Engineer: The target is a heme-degrading domain-containing protein from Actinomycetes: MARPEPTYTIEQLESEPVFDVPAFARDDATRLGEIAVAVIREWDRNLAVDIHIGDELAYRAQLGTTGQRNADVIQGKRLVAKKFGHSSLLARLKKDADPSIADGLDDSYKFWGGCIPIFVNGDLVATITTSGEPDVVDHEAAAEAVRRYLGEVAQRHDFVGASAGHPLAKR

The starting nanobody is: QVQLQESGGGLVQAGGSLRLSCAASGNINSSYVMGWYRQAPGKEREFVAGIIFEYTRYADSVKGRFTISRDNAKNTVYLQMNSLKPEDTAVYYCAAESLSREERYWGQGTQVTVSS

The predicted pose of the binder on its target:
């Protein structure tokens, strides 16, 4: 049974998990990439996925009908996500509602879904970006990879580590 | 900032049930790890249950009796406590922690007393 194309509102996208973690190095990018490939295969999508740390490519997979043309699109999505500090799909929906947010930007900025920024302790340090399907499908796959990855981070989270202090003792 | 307010505590007989609620206000999102902790008189605060996304974790002493759940639309976390025992008597605290571990917030607590 074919997976349906998703729909999104600004409110739904603003409620998605924020990718803000204690660390994100090359081994983490590899793990996130493996998860993304699993999602793409499970959902039988034609998607390329790139993970960049800064401007360096840390992971790439090109699945189905995707190839070099998707890598060029990925750069434009990354410009948008890095400029606005949130997903490129959220930026597109905001631009649909208020085109002036794109004032002064040239056409290298691709306001299409598929890029999600990755923060370490509040600093934008990396991106995961997909391309090859309608932009909402690109975003959905990236967002699911993010959710699964953050679930793995959370499972390593020590829920018992806060047992000793007074309320608000750790600032 | 984030503020947490617990409710639903009270006095209950052993074998009974209570449902605690923790309403969150401020800038909190679905990536915060939400949890319940408890502190009995003369003891250190201990973990009871935690939730993020679909993942849950429970202290061994409450597995099978307590259920944590989350309603993101209401920004509220619940603790359903069944088959209560006198040793469950404590002040129960709600907590929220970012995955980066730079932010942690606590509620004021709600008293649960289980009589034998």
């Amino acid at each position: 049974m074919a997976r349906p194309e998703p729909t999104y509102t600004i409110e739904q996208l603003e409620s998605e998990p924020v990718f803000d973690v204690p660390a994100f190095a090359r081994d983490d990018a590899t793990r996130l990439g493996e998860i993304a490939v699993a999602v793409i295969r499970e959902w039988d999508r034609n998607l390329a996925v790139d993970i960049h740390i800064g401007d360096e490519l840390a992971y790439r997979a090109q699945l189905g009908t995707t190839g070099q043309r998707n890598a060029d699109v990925i750069q434009g999505k990354r410009l948008v996500a890095k400029k606005f500090g949130h997903s490129s799909l959220l930026a597109r929906l905001k631009k649909d509602a208020d085109p002036s947010i794109a004032d002064g930007l040239d056409d290298s900025y691709k306001f299409w879904g598929g890029c999600i920024p990755i923060f370490v302790n509040g600093d934008l340090v990396a991106t995961i970006t997909t391309s090859g399907e309608p932009d909402v499908v690109d975003h959905e796959a990236a967002a699911e990879a993010v959710r699964r990855y953050l679930g793995e981070v959370a499972q390593r989270h020590d829920f018992v580590g806060a047992s000793a202090g007074h309320p608000l003792a750790k600032r | 900032q984030v503020q947490l307010q617990e409710s639903g505590g009270g006095l209950v007989q052993a074998g009974g049930s209570l449902r605690l609620s923790c309403a969150a206000s401020g800038n909190i999102n679905s990536s915060y790890v939400m949890g319940w902790y408890r502190q009995a008189p003369g003891k250190e605060r201990e973990f009871v249950a935690g939730i993020i996304f679909e993942y849950t974790r429970y202290a061994d002493s409450v597995k099978g009796r307590f259920t944590i759940s989350r309603d993101n639309a209401k920004n509220t976390v619940y603790l359903q406590m069944n088959s209560l025992k006198p040793e469950d008597t404590a002040v129960y605290y709600c907590a929220a922690e970012s995955l980066s571990r730079e932010e942690r917030y606590w509620g004021q607590g709600t008293q649960v007393t289980v009589s034998s």

Where does it sit?

Analyst: Against the target's helix around Leu150 and Ala154, the following loop with His157 and Phe159, and another loop from Pro17 to Asp20. Numbering is sequential along each chain, without an antibody scheme. All structures and binding outcomes here are computed, not measured.

Engineer: Take F53L+R57T+R104Y. In CDR2, Phe53 touches the target's Pro17 and Leu150, while Arg57 meets Phe159 and hydrogen-bonds to Gln155's backbone. CDR3's Arg104 touches Ala162. Is predicted binding up, down or flat?

Analyst: Down, so the start remains the running best. The variant has no reliable placement, and no single replacement can be blamed.

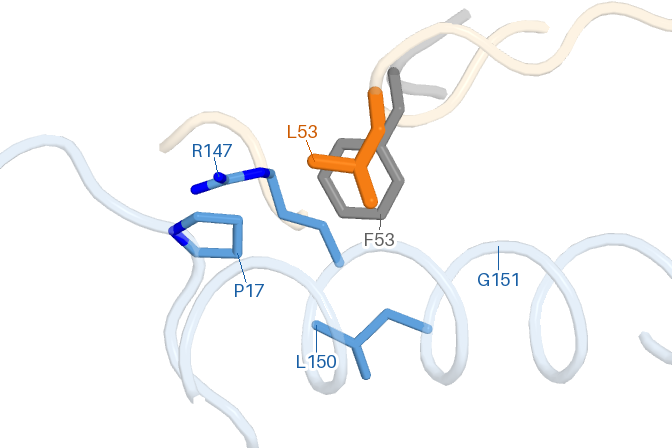
F53L near target Pro17, Arg147 and Leu150, with the old side chain gray, the new orange and target residues blue. The close-ups each come from a single predicted structure, whose polar contacts are dashed; the text goes by what most predictions agree on, which may be fewer bonds.

Engineer: R104D reverses the charge beside the target's Ala162. Is modelled binding preserved, improved or reduced?

Analyst: Roughly preserved; the start stays. Asp104 forms a salt bridge with the target's Arg171, but the binder's Glu97 loses His157, perhaps cancelling the gain.

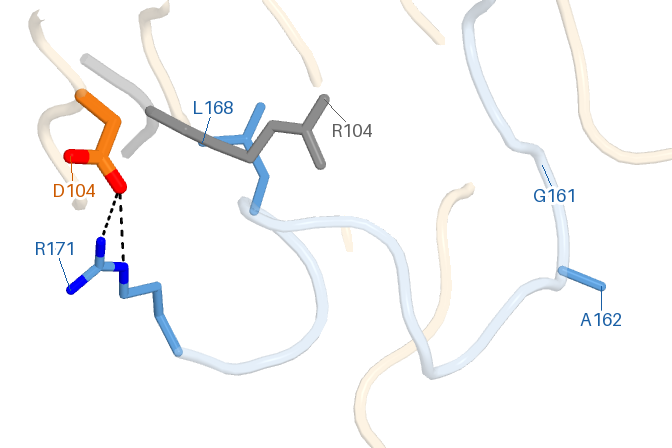
R104D with target Ala162, Leu168 and Arg171.

Engineer: R57F replaces the arginine meeting the target's Gln155 and Phe159. Characterise the expected outcome.

Analyst: Improved predicted binding, and a new running best. Phe57 rests against the target's Ala154. A flat, nonpolar ring probably suits this helix surface enough to outweigh the lost hydrogen bond.

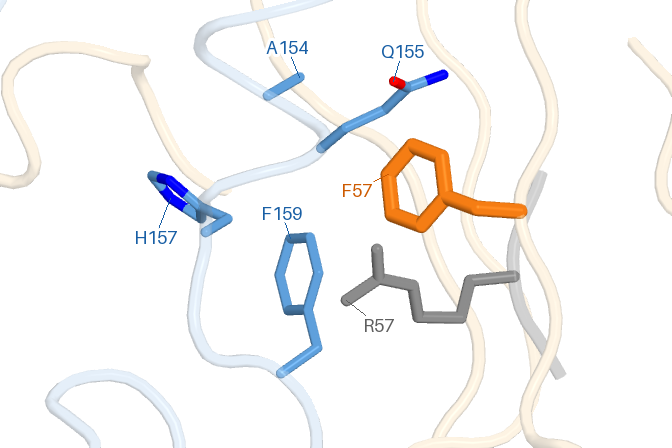
R57F with target Ala154, Gln155 and Phe159.

Engineer: In CDR3, Glu97 touches the target's His157 and Leu168. Predict the consequence of E97A.

Analyst: Probably stronger engagement, and it carries forward. The binder shifts, Ala97 meets Phe159 and Val160, and framework Tyr37 hydrogen-bonds to the target's Asp158 and neighbouring backbone. In this setting, a smaller side chain may let that loop settle closer.

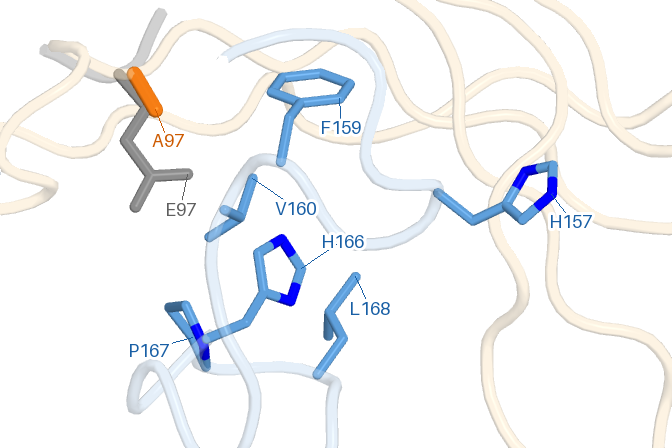
E97A with target His157, Phe159 and Val160.

Engineer: Consider Y55T+Y58F+L99G. CDR2's Tyr55 lies against the target's Arg147 and Arg148, Tyr58 has no lasting contact, and CDR3's Leu99 covers Leu150 and Ala154. Keep, cut or indifferent?

Analyst: Cut; predicted binding worsens greatly. In a shifted pose, Thr55 hydrogen-bonds to Glu144 and Arg147, Gly99 only grazes the target, and Tyr37 loses its bonds to the target's backbone. Removing leucine's nonpolar bulk is a plausible cause, though not isolated.

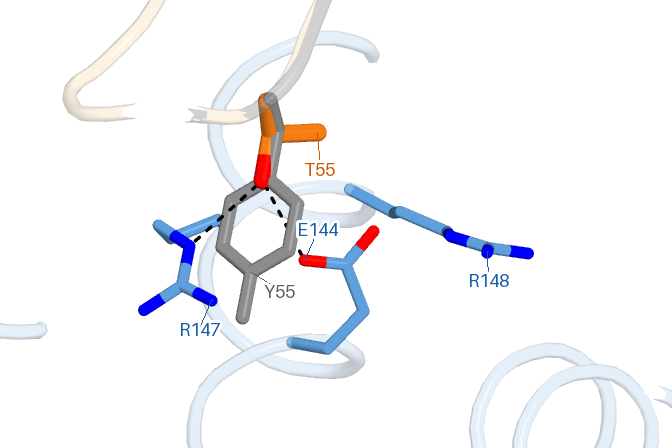
Y55T with target Glu144, Arg147 and Arg148, the old binder overlaid on the new pose.

Engineer: Phe57 now contacts the target's Ala154 and Gln155. After F57V, is modelled binding up, down or flat?

Analyst: Down, so Phe57 stays. Val57 touches Val160 instead, the binder moves, and Tyr37 loses hydrogen bonds to Asp158 and Phe159. Valine is probably too short to cover the helix as the ring does.

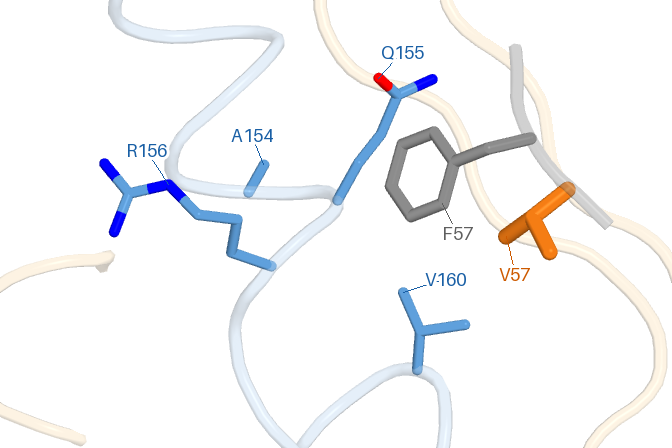
F57V with target Ala154, Gln155 and Val160.

Engineer: Take Y55T+S98R+S100A. Tyr55 meets the target's Arg147 and Arg148; in CDR3, Ser98 has no stable partner and Ser100 shares a backbone hydrogen bond with Asp20. Is predicted binding preserved, improved or reduced?

Analyst: Improved, giving a new running best. With the pose adjusted, Thr55 meets Gly151, Arg98 brushes Asp20 and Asp158, and Ala100 touches Asp20 and Val21. Phe57 and Leu99 gain the target's Phe159 and Val153, respectively. Better nonpolar packing may explain it, but the credit is shared. Evidently Thr55 need not be harmful.

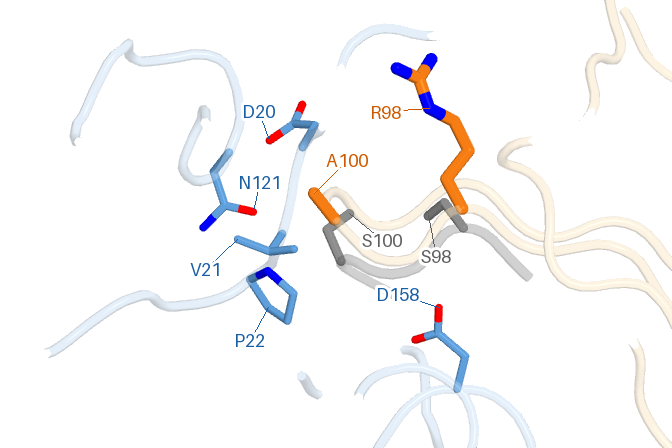
S100A and S98R with target Asp20, Val21 and Asp158.

Engineer: In CDR1, Ser31 touches the target's Pro17, while Phe57 spans Ala154, Gln155, Phe159 and Val160. How would you characterise S31I+F57L?

Analyst: Severely impaired predicted binding, so it is dropped. No dependable pose emerges. Losing the ring could matter, as with valine, but so could crowding by Ile31.

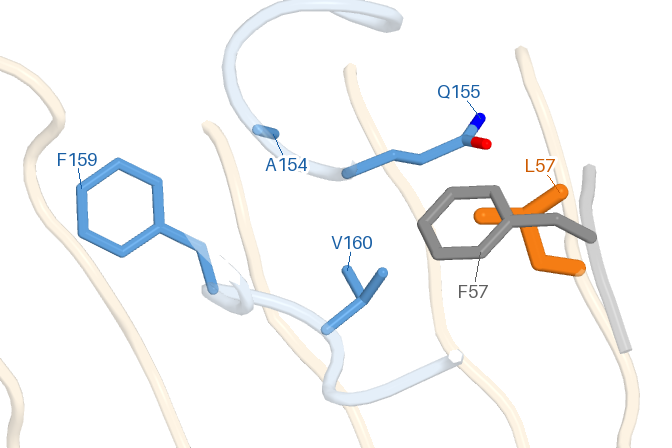
F57L with target Ala154, Gln155, Phe159 and Val160.

Engineer: CDR3's Arg101 forms a salt bridge with the target's Asp20. What do you predict for R101T?

Analyst: Probably weaker engagement; the running best stands. Thr101 merely skims Asn121, and the binder's Ser31 loses Pro17. The charge pair likely matters in this arrangement.

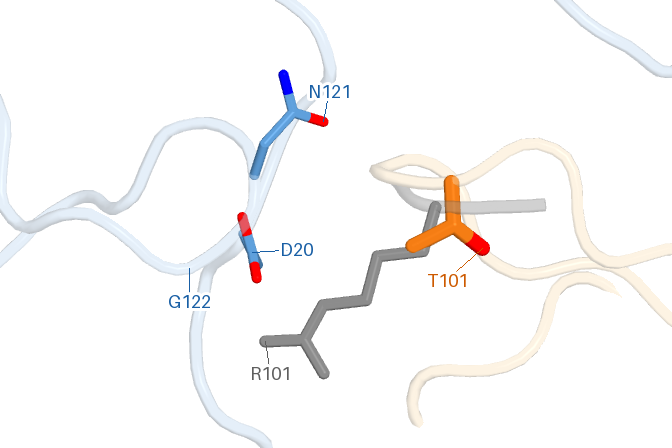
R101T with target Asp20 and Asn121.

Engineer: N29K+R101I changes CDR1's Asn29, which has no steady partner, and that same arginine paired with Asp20. What's your call?

Analyst: Cut; modelled binding worsens. Neither new residue holds a target contact. That fits the cost of an unreplaced salt bridge, although Lys29 may contribute.

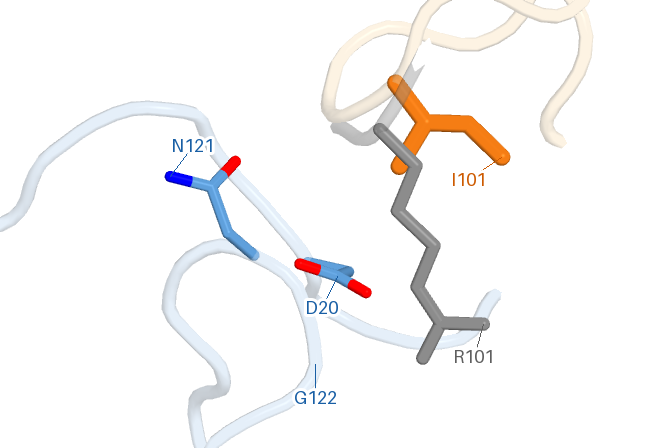
R101I with target Asp20 and Asn121.

Engineer: Ala100 sits against the target's Asp20 and Val21. With A100V, is expected binding up, down or flat?

Analyst: Down, so alanine stays. Val100 also reaches Pro22, but Arg101 loses its salt bridge to Asp20. The branched side chain may disturb its neighbour's position.

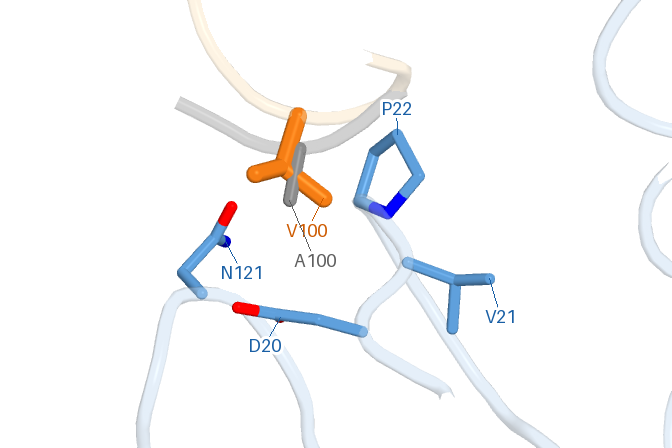
A100V with target Asp20, Val21 and Pro22.

Engineer: Consider A97E+R101T+E102R in CDR3. Ala97 touches the target's Phe159, Arg101 pairs with Asp20, and Glu102 has no consistent contact. Is computed binding preserved, improved or reduced?

Analyst: Improved, and this becomes the running best. The binder repositions: Glu97 touches Phe159, Thr101 has no steady partner, and Arg102 forms a salt bridge with Asp158. The binder's Ser30 and Ser31 gain hydrogen bonds to Asp20 and Val18, respectively. These may compensate for losing Arg101. Glu97 and Thr101 each fared worse in earlier single comparisons, so context appears to matter.

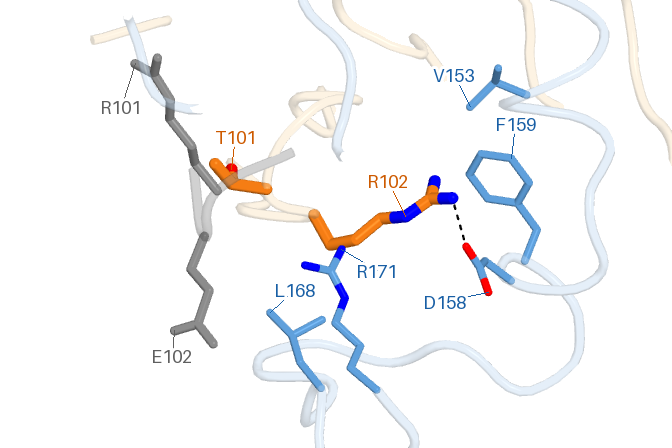
E102R and R101T with target Asp158 and Phe159, the old binder overlaid on the new pose.

Engineer: CDR1's Tyr32 makes no sustained contact, and Thr55 touches the target's Gly151 and Gln155. Characterise Y32I+T55N.

Analyst: Improved predicted binding, and both carry forward. Asn55 keeps Gly151 and hydrogen-bonds to Arg147's backbone, while Ile32 still lacks a partner. As the pose shifts, Tyr37 regains Phe159, though Ser30 and Arg98 lose bonds to Asp20. The amide may anchor CDR2 on the helix, but Ile32 could help indirectly.

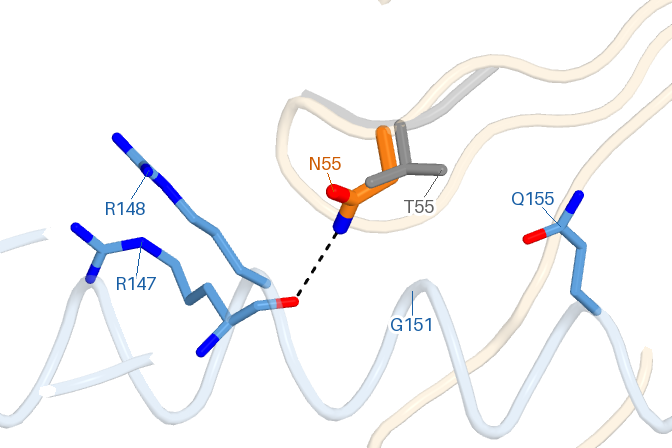
T55N with target Arg147, Gly151 and Gln155.

Engineer: Leu99 contacts the target's Leu150, Val153, Ala154 and His157; Arg102 touches His157, and Arg104 touches Phe159. Predict the consequence of L99S+R102N+R104N.

Analyst: Probably far weaker engagement, so the running best holds. The complex cannot be modelled with confidence. Serine would leave a largely nonpolar patch uncovered, though losing the arginines may also hurt.

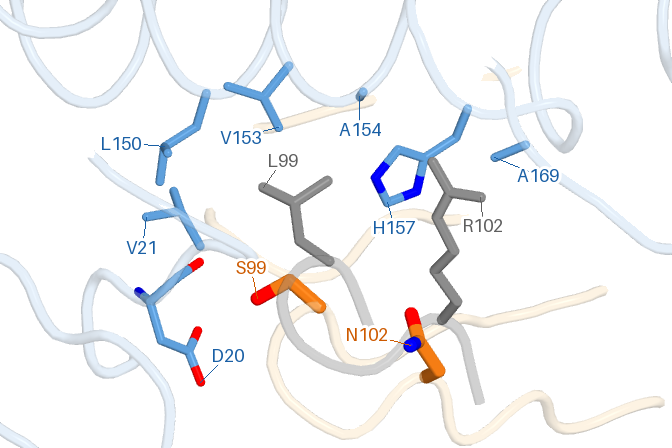
L99S and R102N with target Leu150, Val153 and His157, the variant overlaid on the earlier pose.

Engineer: L99Y changes only that leucine against the target's helix and His157. Keep, cut or indifferent?

Analyst: Cut; predicted binding worsens sharply, with no trustworthy pose. Tyrosine is probably too large for this spot. Alongside the glycine and serine variants, that suggests a need for a medium-sized nonpolar side chain.

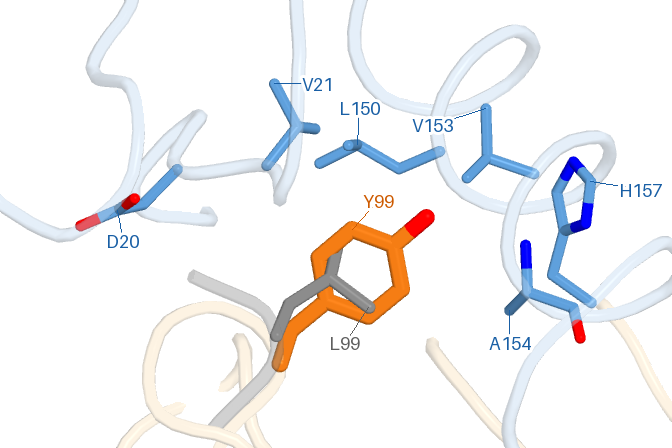
L99Y with target Leu150, Val153, Ala154 and His157.

Engineer: Which design is best overall?

Analyst: The one carrying Y32I+Y55N+R57F+S98R+S100A+R101T+E102R, with Glu97 restored. Its interface is confidently modelled and its predicted binding far exceeds the start's: QVQLQESGGGLVQAGGSLRLSCAASGNINSSIVMGWYRQAPGKEREFVAGIIFENTFYADSVKGRFTISRDNAKNTVYLQMNSLKPEDTAVYYCAAERLATRERYWGQGTQVTVSS

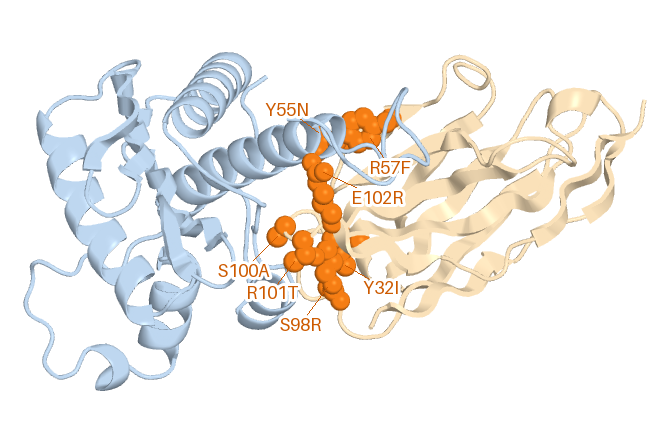
The final complex, with the target pale blue, the binder pale orange and side chains differing from the start as orange spheres.

Engineer: What does this target want from a binder?

Analyst: The predictions favor nonpolar cover of its helix: Leu99 against Leu150, Val153 and Ala154, Phe57 across Gly151 to Gln155, and Phe53 between Pro17 and Leu150. The target's Phe159 is surrounded by the binder's Val33, Tyr37, Phe47, Ala95, Glu97 and Arg104. Small or polar residues complete the fit: Ala100 beside Val21, and Ser31, Tyr37 and Asn55 hydrogen-bonding to the target's backbone. Arginine in CDR3 near Asp20 or Asp158 seems useful, though its best position depends on the pose and the final model retains neither salt bridge.

They disfavor shrinking or enlarging Leu99, swapping Phe57 for a smaller aliphatic residue, adding bulk at position 100, and removing Arg101 without compensating contacts.